Q: What is the target, and where is the site?

A: It is a putative pterin-4-alpha-carbinolamine dehydratase from Halorhodospira halophila. The site is an exposed strand and the helix beside it. Every structure and binding outcome here is computed rather than measured.

Q: The target sequence is: MSLTDKTCVPCQGGVAPMDRQQAEQMLVQVPEWSLDTDARMIYRRFKFRNFIDALSFVNRVTEVAEAEDHHPDILLGYGYAEVRIQTHKIEGLHENDFILAAKVDALGA

The starting 72-residue minibinder is: SSDRELLRERRAGKYTISLYYDRRRGEYEVEIFNRATDSRMRIYLEFPRSRSVRENFMLGSKFSFTIEFPRS

A model of the two together, with the target as the first chain:
Amino acid sequence: MSLTDKTCVPCQGGVAPMDRQQAEQMLVQVPEWSLDTDARMIYRRFKFRNFIDALSFVNRVTEVAEAEDHHPDILLGYGYAEVRIQTHKIEGLHENDFILAAKVDALGA
Amino acid sequence: SSDRELLRERRAGKYTISLYYDRRRGEYEVEIFNRATDSRMRIYLEFPRSRSVRENFMLGSKFSFTIEFPRS
């Protein structure tokens, strides 16, 4: 079952975040994404010809995030949007983060 | 944790959309707060400070606002 076939679920604050090994295993399914130094966040920078195209992409990411009730942070600049995904409640990574990453990737396909 | 100044806020249904200026970073940030789910999304706006730009910022199909950034 691919990540894009799944739906994000509410995450309880008592759930332990993934450790690095678990996160690295999940990253195989979203190989263009990078893990931060502490294995608490994944991120990918998307490139565009101009700001308007980057903003259009960010709006589409917003719609996916609202549909999943799971939200990234985004850096939006001239010709790029960097999407950063983590589960704030557990200060780390959850399967939801990878589900969202896969759905964000599908927007650029 | 930053010295953020609220510049503009609008409400649309269950959402509160806030535009802040972060003095520490010298950058703008948009925060989208869903009051029904107590969730939030932050968009950090990274612009060259030497440019004055006017951009439409549309959030989903129902939310838009124009941000006009002066030259630094």

How do they meet?

A: Binder Arg42, Tyr44 and Glu46 pair backbone to backbone with target Ile74 and Leu76. The binder's next strand lies against the target helix.

Q: Trial 1 makes binder substitutions L45V and M58R. Leu45 touches target Leu76, and Met58 has a backbone hydrogen bond to target Asn59. Does the variant hold on as well as before?

A: Yes, and better, by prediction, so it becomes the working design. Val45 touches target Phe51 and Leu76, while Arg58 adds a backbone bond to target Thr62. Either could explain the gain.

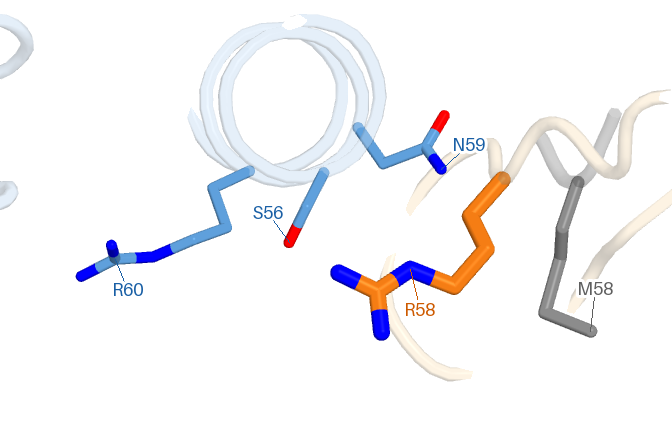
M58R near target Ser56, Asn59 and Arg60, with the old side chain gray, the new one orange and target residues blue. Throughout, dashed lines are the polar contacts of just the one model drawn; the text counts only contacts that most of the models share.

Q: Trial 2 makes Y15K, N34A and I43F. Tyr15 hydrogen-bonds to target Glu66, Asn34 grazes it, and Ile43 touches target Ile74 and Leu76. Is affinity likely to rise or fall?

A: Likely to fall sharply, with no reliable placement of the binder. Crowding by the new ring or loss of the tyrosine's bond may contribute.

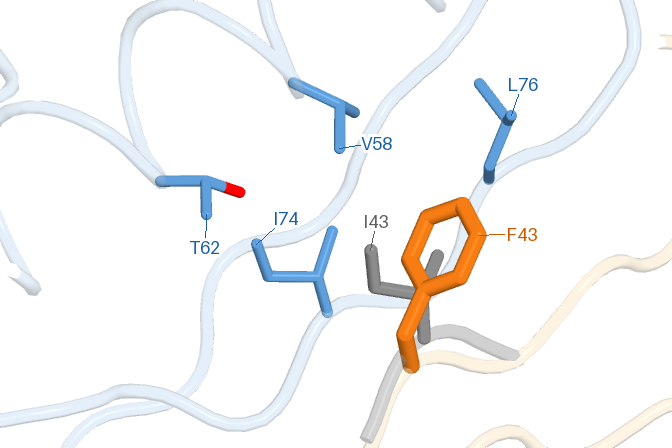
I43F near target Val58, Thr62, Ile74 and Leu76.

Q: Trial 3 makes N56F and G60R. Asn56 has a backbone bond to target Asn59, and Gly60 skims the target helix. Is this a predicted improvement?

A: No, a step backward. Arg60 bonds to target Asn59, but Phe56 only grazes target Leu55. Losing a flexible glycine may strain the loop.

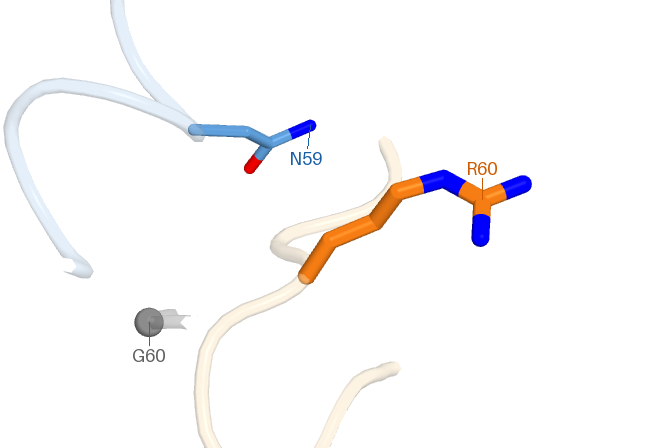
G60R near target Asn59.

Q: Trial 4 makes M41F and I43L. Met41 touches target Thr62 and His71, and Ile43 touches target Ile74 and Leu76. What happens to affinity?

A: Predicted affinity drops. Phe41 adds target Pro72 and Ile74, but Leu43 loses target Leu76. Side-chain shape may matter more here than extra contact.

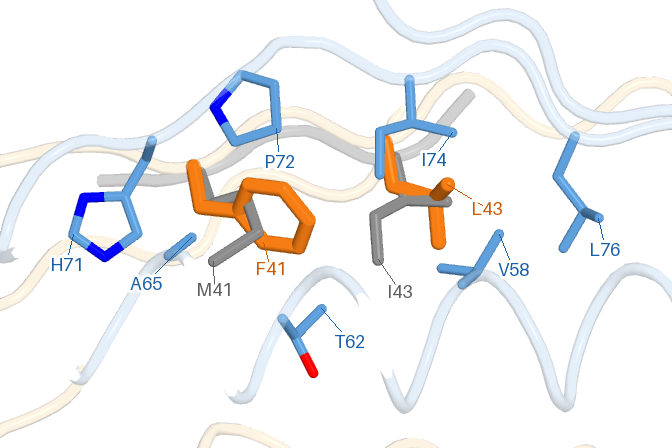
M41F and I43L near target Thr62, His71, Pro72, Ile74 and Leu76.

Q: Trial 5 makes V30L and V45S. Val30 has no lasting target contact, while Val45 rests on target Phe51 and Leu76. Is binding tighter or looser?

A: Far looser in the prediction, which finds no dependable bound arrangement. Polar serine probably suits that greasy patch poorly, though Leu30 could also disturb the fold.

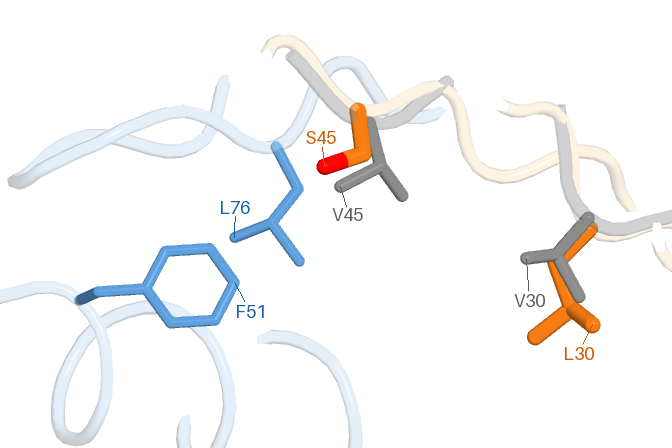
V45S and V30L, with target Phe51 and Leu76.

Q: Trial 6 makes R8A, V45A and E46N. Arg8 is off the interface, Val45 covers that same patch, and Glu46 bonds to target Leu76 and Tyr80. Does it hold on as well?

A: No, it is predicted to hold far less well, and its placement is uncertain. Alanine may be too small for the patch, although its effect is not isolated.

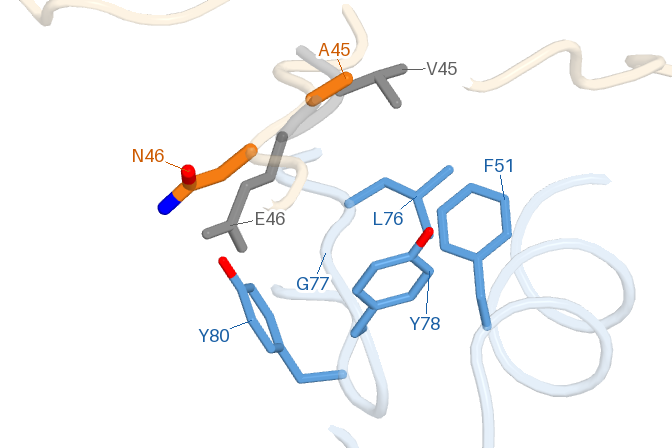
E46N and V45A near target Phe51, Leu76 and Tyr80.

Q: Trial 7 makes I43V and Y44V. Ile43 touches target Ile74 and Leu76, and Tyr44 lies on target Asp73 and Leu75. Is a gain or loss likely?

A: A loss is likely. Val43 adds target Val58, and Val44 keeps the strand pairing but loses target Asp73. The tyrosine ring may provide useful cover.

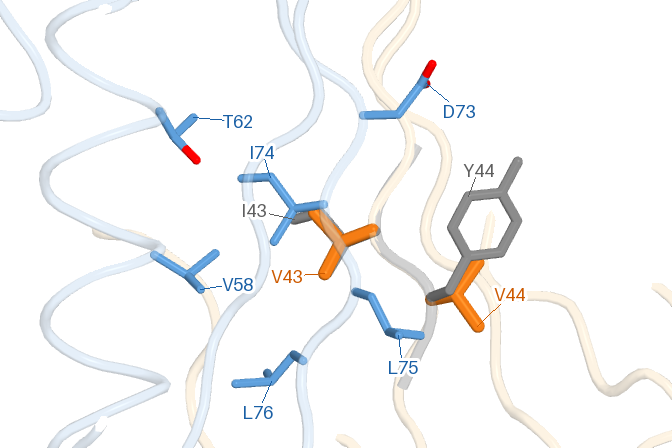
Y44V and I43V near target Val58, Asp73, Ile74, Leu75 and Leu76.

Q: Trial 8 makes I43W and E46Y, replacing side chains that meet target Ile74 and Tyr80, respectively. Is this predicted to improve on the working design?

A: No, it is a large step backward, without a trustworthy model of the complex. Bulky rings may keep the strands from pairing.

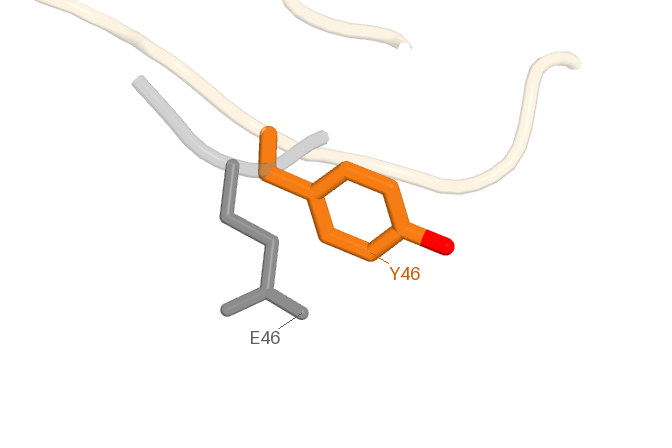
E46Y, with no target residue close enough to draw.

Q: Trial 9 makes R42V and R58L. Arg42 has a backbone bond to target Ile74, as Arg58 does to target Asn59 and Thr62. What does this do to affinity?

A: Nothing meaningful is predicted, so the working design stays. Those bonds all survive, probably because they depend little on the side chains.

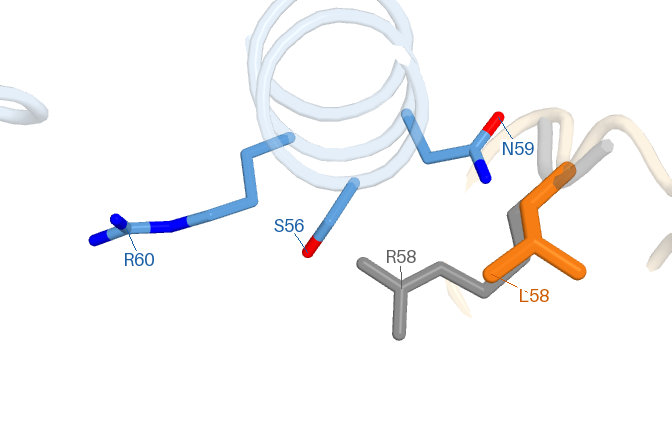
R58L near target Ser56, Asn59 and Arg60.

Q: Trial 10 makes R10Q, E55L and S61K. Of the old residues, only Glu55 has steady contacts, with target Phe51 and Leu55. Tighter or looser?

A: Tighter, as modelled, and all three carry forward. Binder Leu55 meets the same hydrophobic pair, which plausibly prefers it to a charged residue. Lys61 reaches the oppositely charged target Glu63 and may also help, while Gln10 stays off the interface.

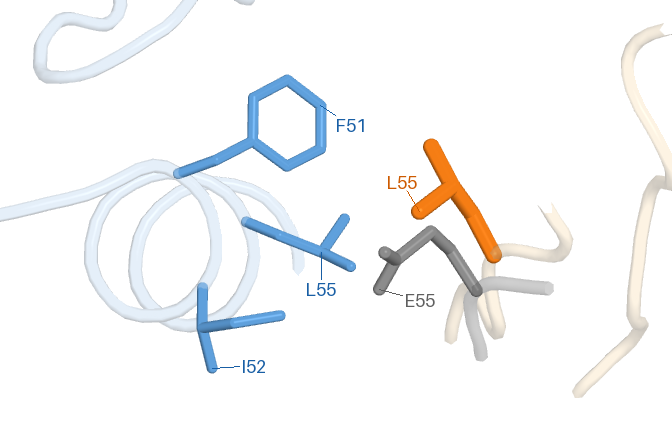
E55L near target Phe51, Ile52 and Leu55.

Q: Trial 11 makes L55I and F57S. Both old residues touch target Leu55, and binder Leu55 also meets target Phe51. Does the variant hold on as well?

A: No, its predicted hold weakens. Ile55 only brushes the target helix, and Ser57 meets target Glu63 instead. Lost hydrophobic cover is a likely cause.

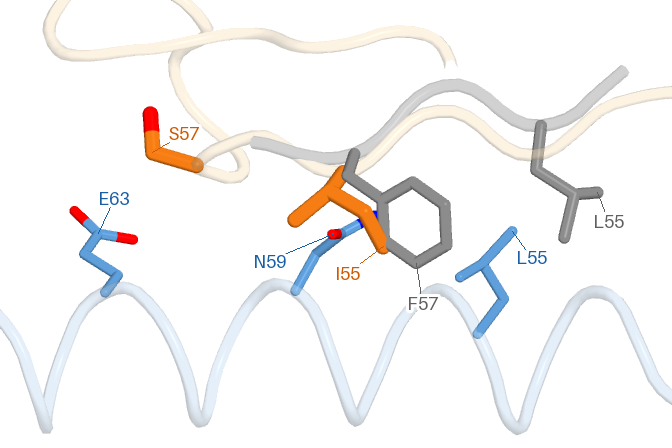
F57S and L55I near target Leu55, Asn59 and Glu63.

Q: Trial 12 makes I43L, N56F and F57L. The old residues contact target Ile74, Asn59 and Leu55, respectively. Is it likely to gain or lose affinity?

A: Likely to lose it. Leu43 and Phe56 keep their contacts, but Leu57 scarcely reaches target Leu55. The missing ring may matter, though the other two substitutions also appear in earlier losses.

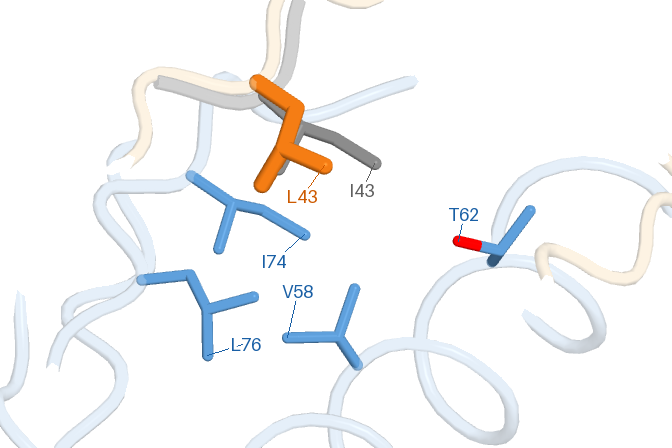
I43L near target Val58, Thr62, Ile74 and Leu76.

Q: Trial 13 makes S39N, V45I and F47Q. Ser39 skims target Asp69 and His71, while Val45 and Phe47 touch target Phe51. Is an improvement predicted?

A: No, a setback. Asn39 bonds to target Asp69 and Ile45 keeps its contact, but Gln47 leaves target Phe51. That ring probably favors a nonpolar partner.

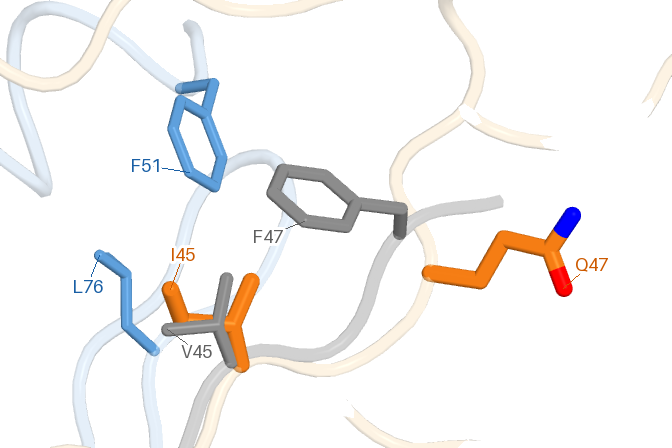
V45I and F47Q near target Phe51 and Leu76.

Q: Trial 14 makes R42I alone. Arg42 pairs with the backbone of target Ile74. How does affinity respond?

A: Computed affinity holds steady, and the substitution is not kept. Ile42 preserves the pairing and adds a backbone bond to target Asp73, again suggesting that the side chain matters little.

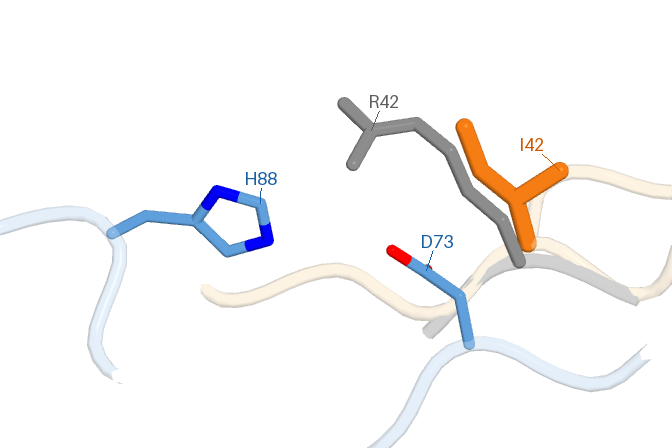
R42I near target Asp73 and His88.

Q: Trial 15 makes R58H. Arg58 has backbone bonds to target Asn59 and Thr62. Does the variant bind more tightly or more loosely?

A: Neither, by prediction, so Arg58 stays. Histidine makes the same bonds, as leucine does, so a positive charge seems unnecessary.

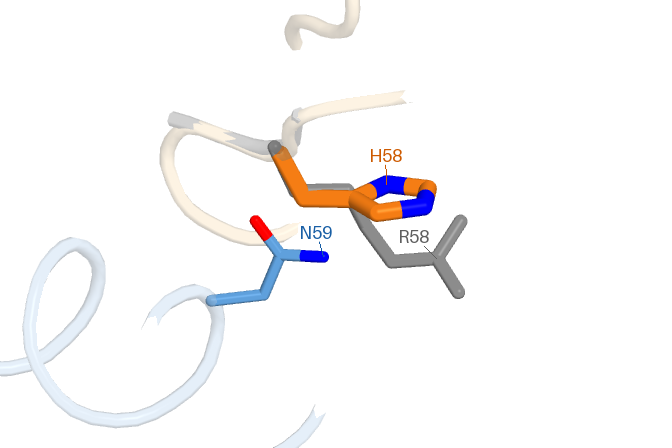
R58H near target Asn59.

Q: Trial 16 makes E46S. Glu46 touches target Leu75 and bonds to target Leu76 and Tyr80. Does the variant still hold on as well?

A: Yes, it is predicted to hold even better, and becomes the working design. Ser46 keeps only the backbone pairing with target Leu76, so the contacts do not explain the gain.

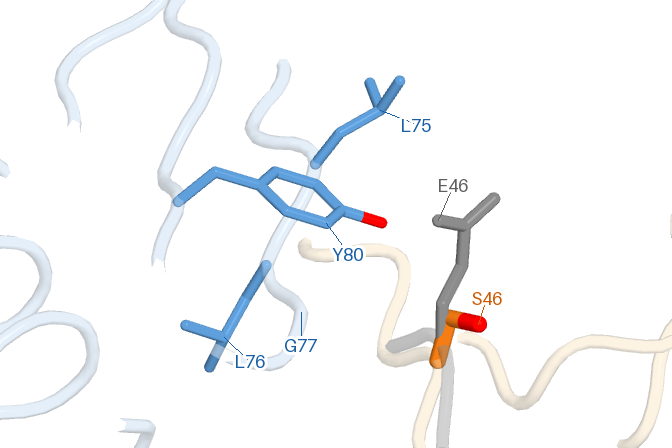
E46S near target Leu75, Leu76, Gly77 and Tyr80.

Q: Trial 17 makes S18D and D38E. Neither old residue steadily touches the target. Is a gain or loss likely?

A: Likely neither, and the working design is unchanged. The new residues also stay off the interface, which probably explains it.

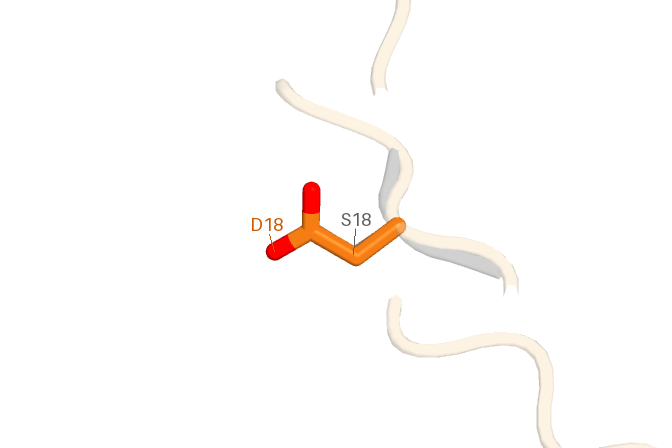
S18D, with no target residue close enough to draw.

Q: Trial 18 makes L59I and E68D. Leu59 brushes target Thr62, and Glu68 has no lasting target contact. Is this a predicted improvement?

A: No, it is roughly equal and is not kept. Ile59 touches target Glu66, and Asp68 finds no target partner. Both substitutions may be too conservative to matter.

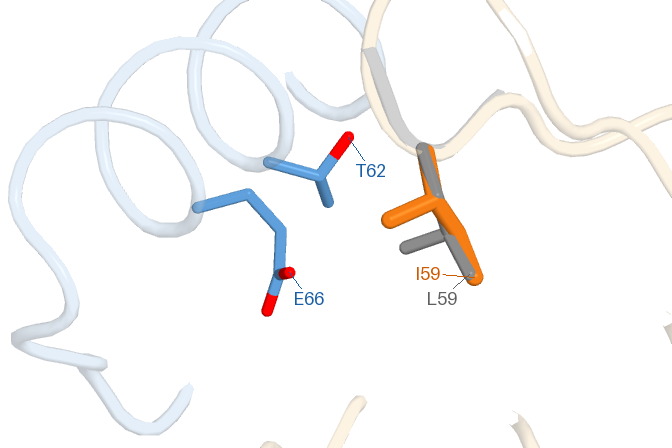
L59I near target Thr62 and Glu66.

Q: Trial 19 makes A36E and F47L, both in loops. Ala36 is off the interface, and Phe47 touches target Phe51. What does this do to affinity?

A: It raises predicted affinity, and both are kept. Leu47 still touches target Phe51, while Glu36 has no steady target contact. Leucine may fit better, but the contacts do not settle the cause.

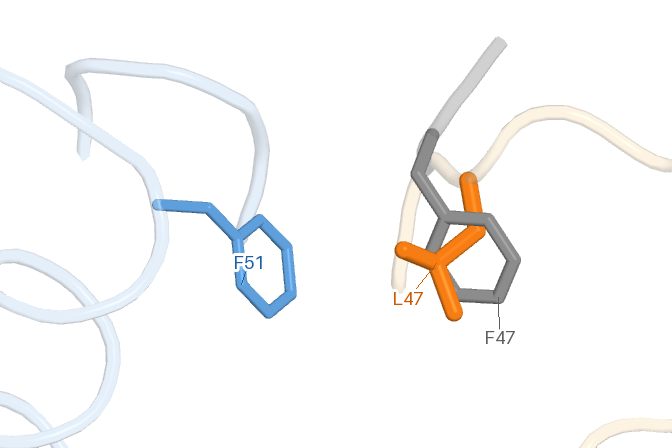
F47L near target Phe51.

Q: Which design is best overall?

A: The one carrying R10Q, A36E, L45V, E46S, F47L, E55L, M58R and S61K, which is predicted to bind far better than the start.

Its sequence is: SSDRELLREQRAGKYTISLYYDRRRGEYEVEIFNRETDSRMRIYVSLPRSRSVRLNFRLGKKFSFTIEFPRS

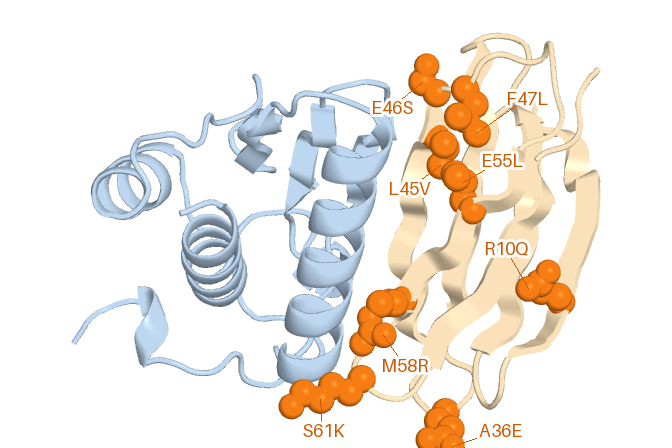
The final complex, with the target pale blue, the binder pale orange and side chains that differ from the start as orange spheres.

Q: What does this target want from a binder?

A: The predictions favor a strand whose positions 42, 44 and 46 pair with the backbone of target Ile74 and Leu76, with tyrosine at 44 and serine rather than glutamate at 46. Binder positions 56 and 58 add backbone bonds to the target helix, and Tyr15 bonds to target Glu66. Binder positions 42 and 58 accept varied side chains.

They also favor hydrophobic cover: binder Val45, Leu47 and Leu55 around target Phe51, binder Phe57 on target Leu55, and binder Met41 and Ile43 between the target's helix and strand. They argue against large rings at binder position 43, tiny or polar residues at 45, a polar residue at 47 and removing the ring at 57. Those warnings are inferences, since each rests on substitutions made together.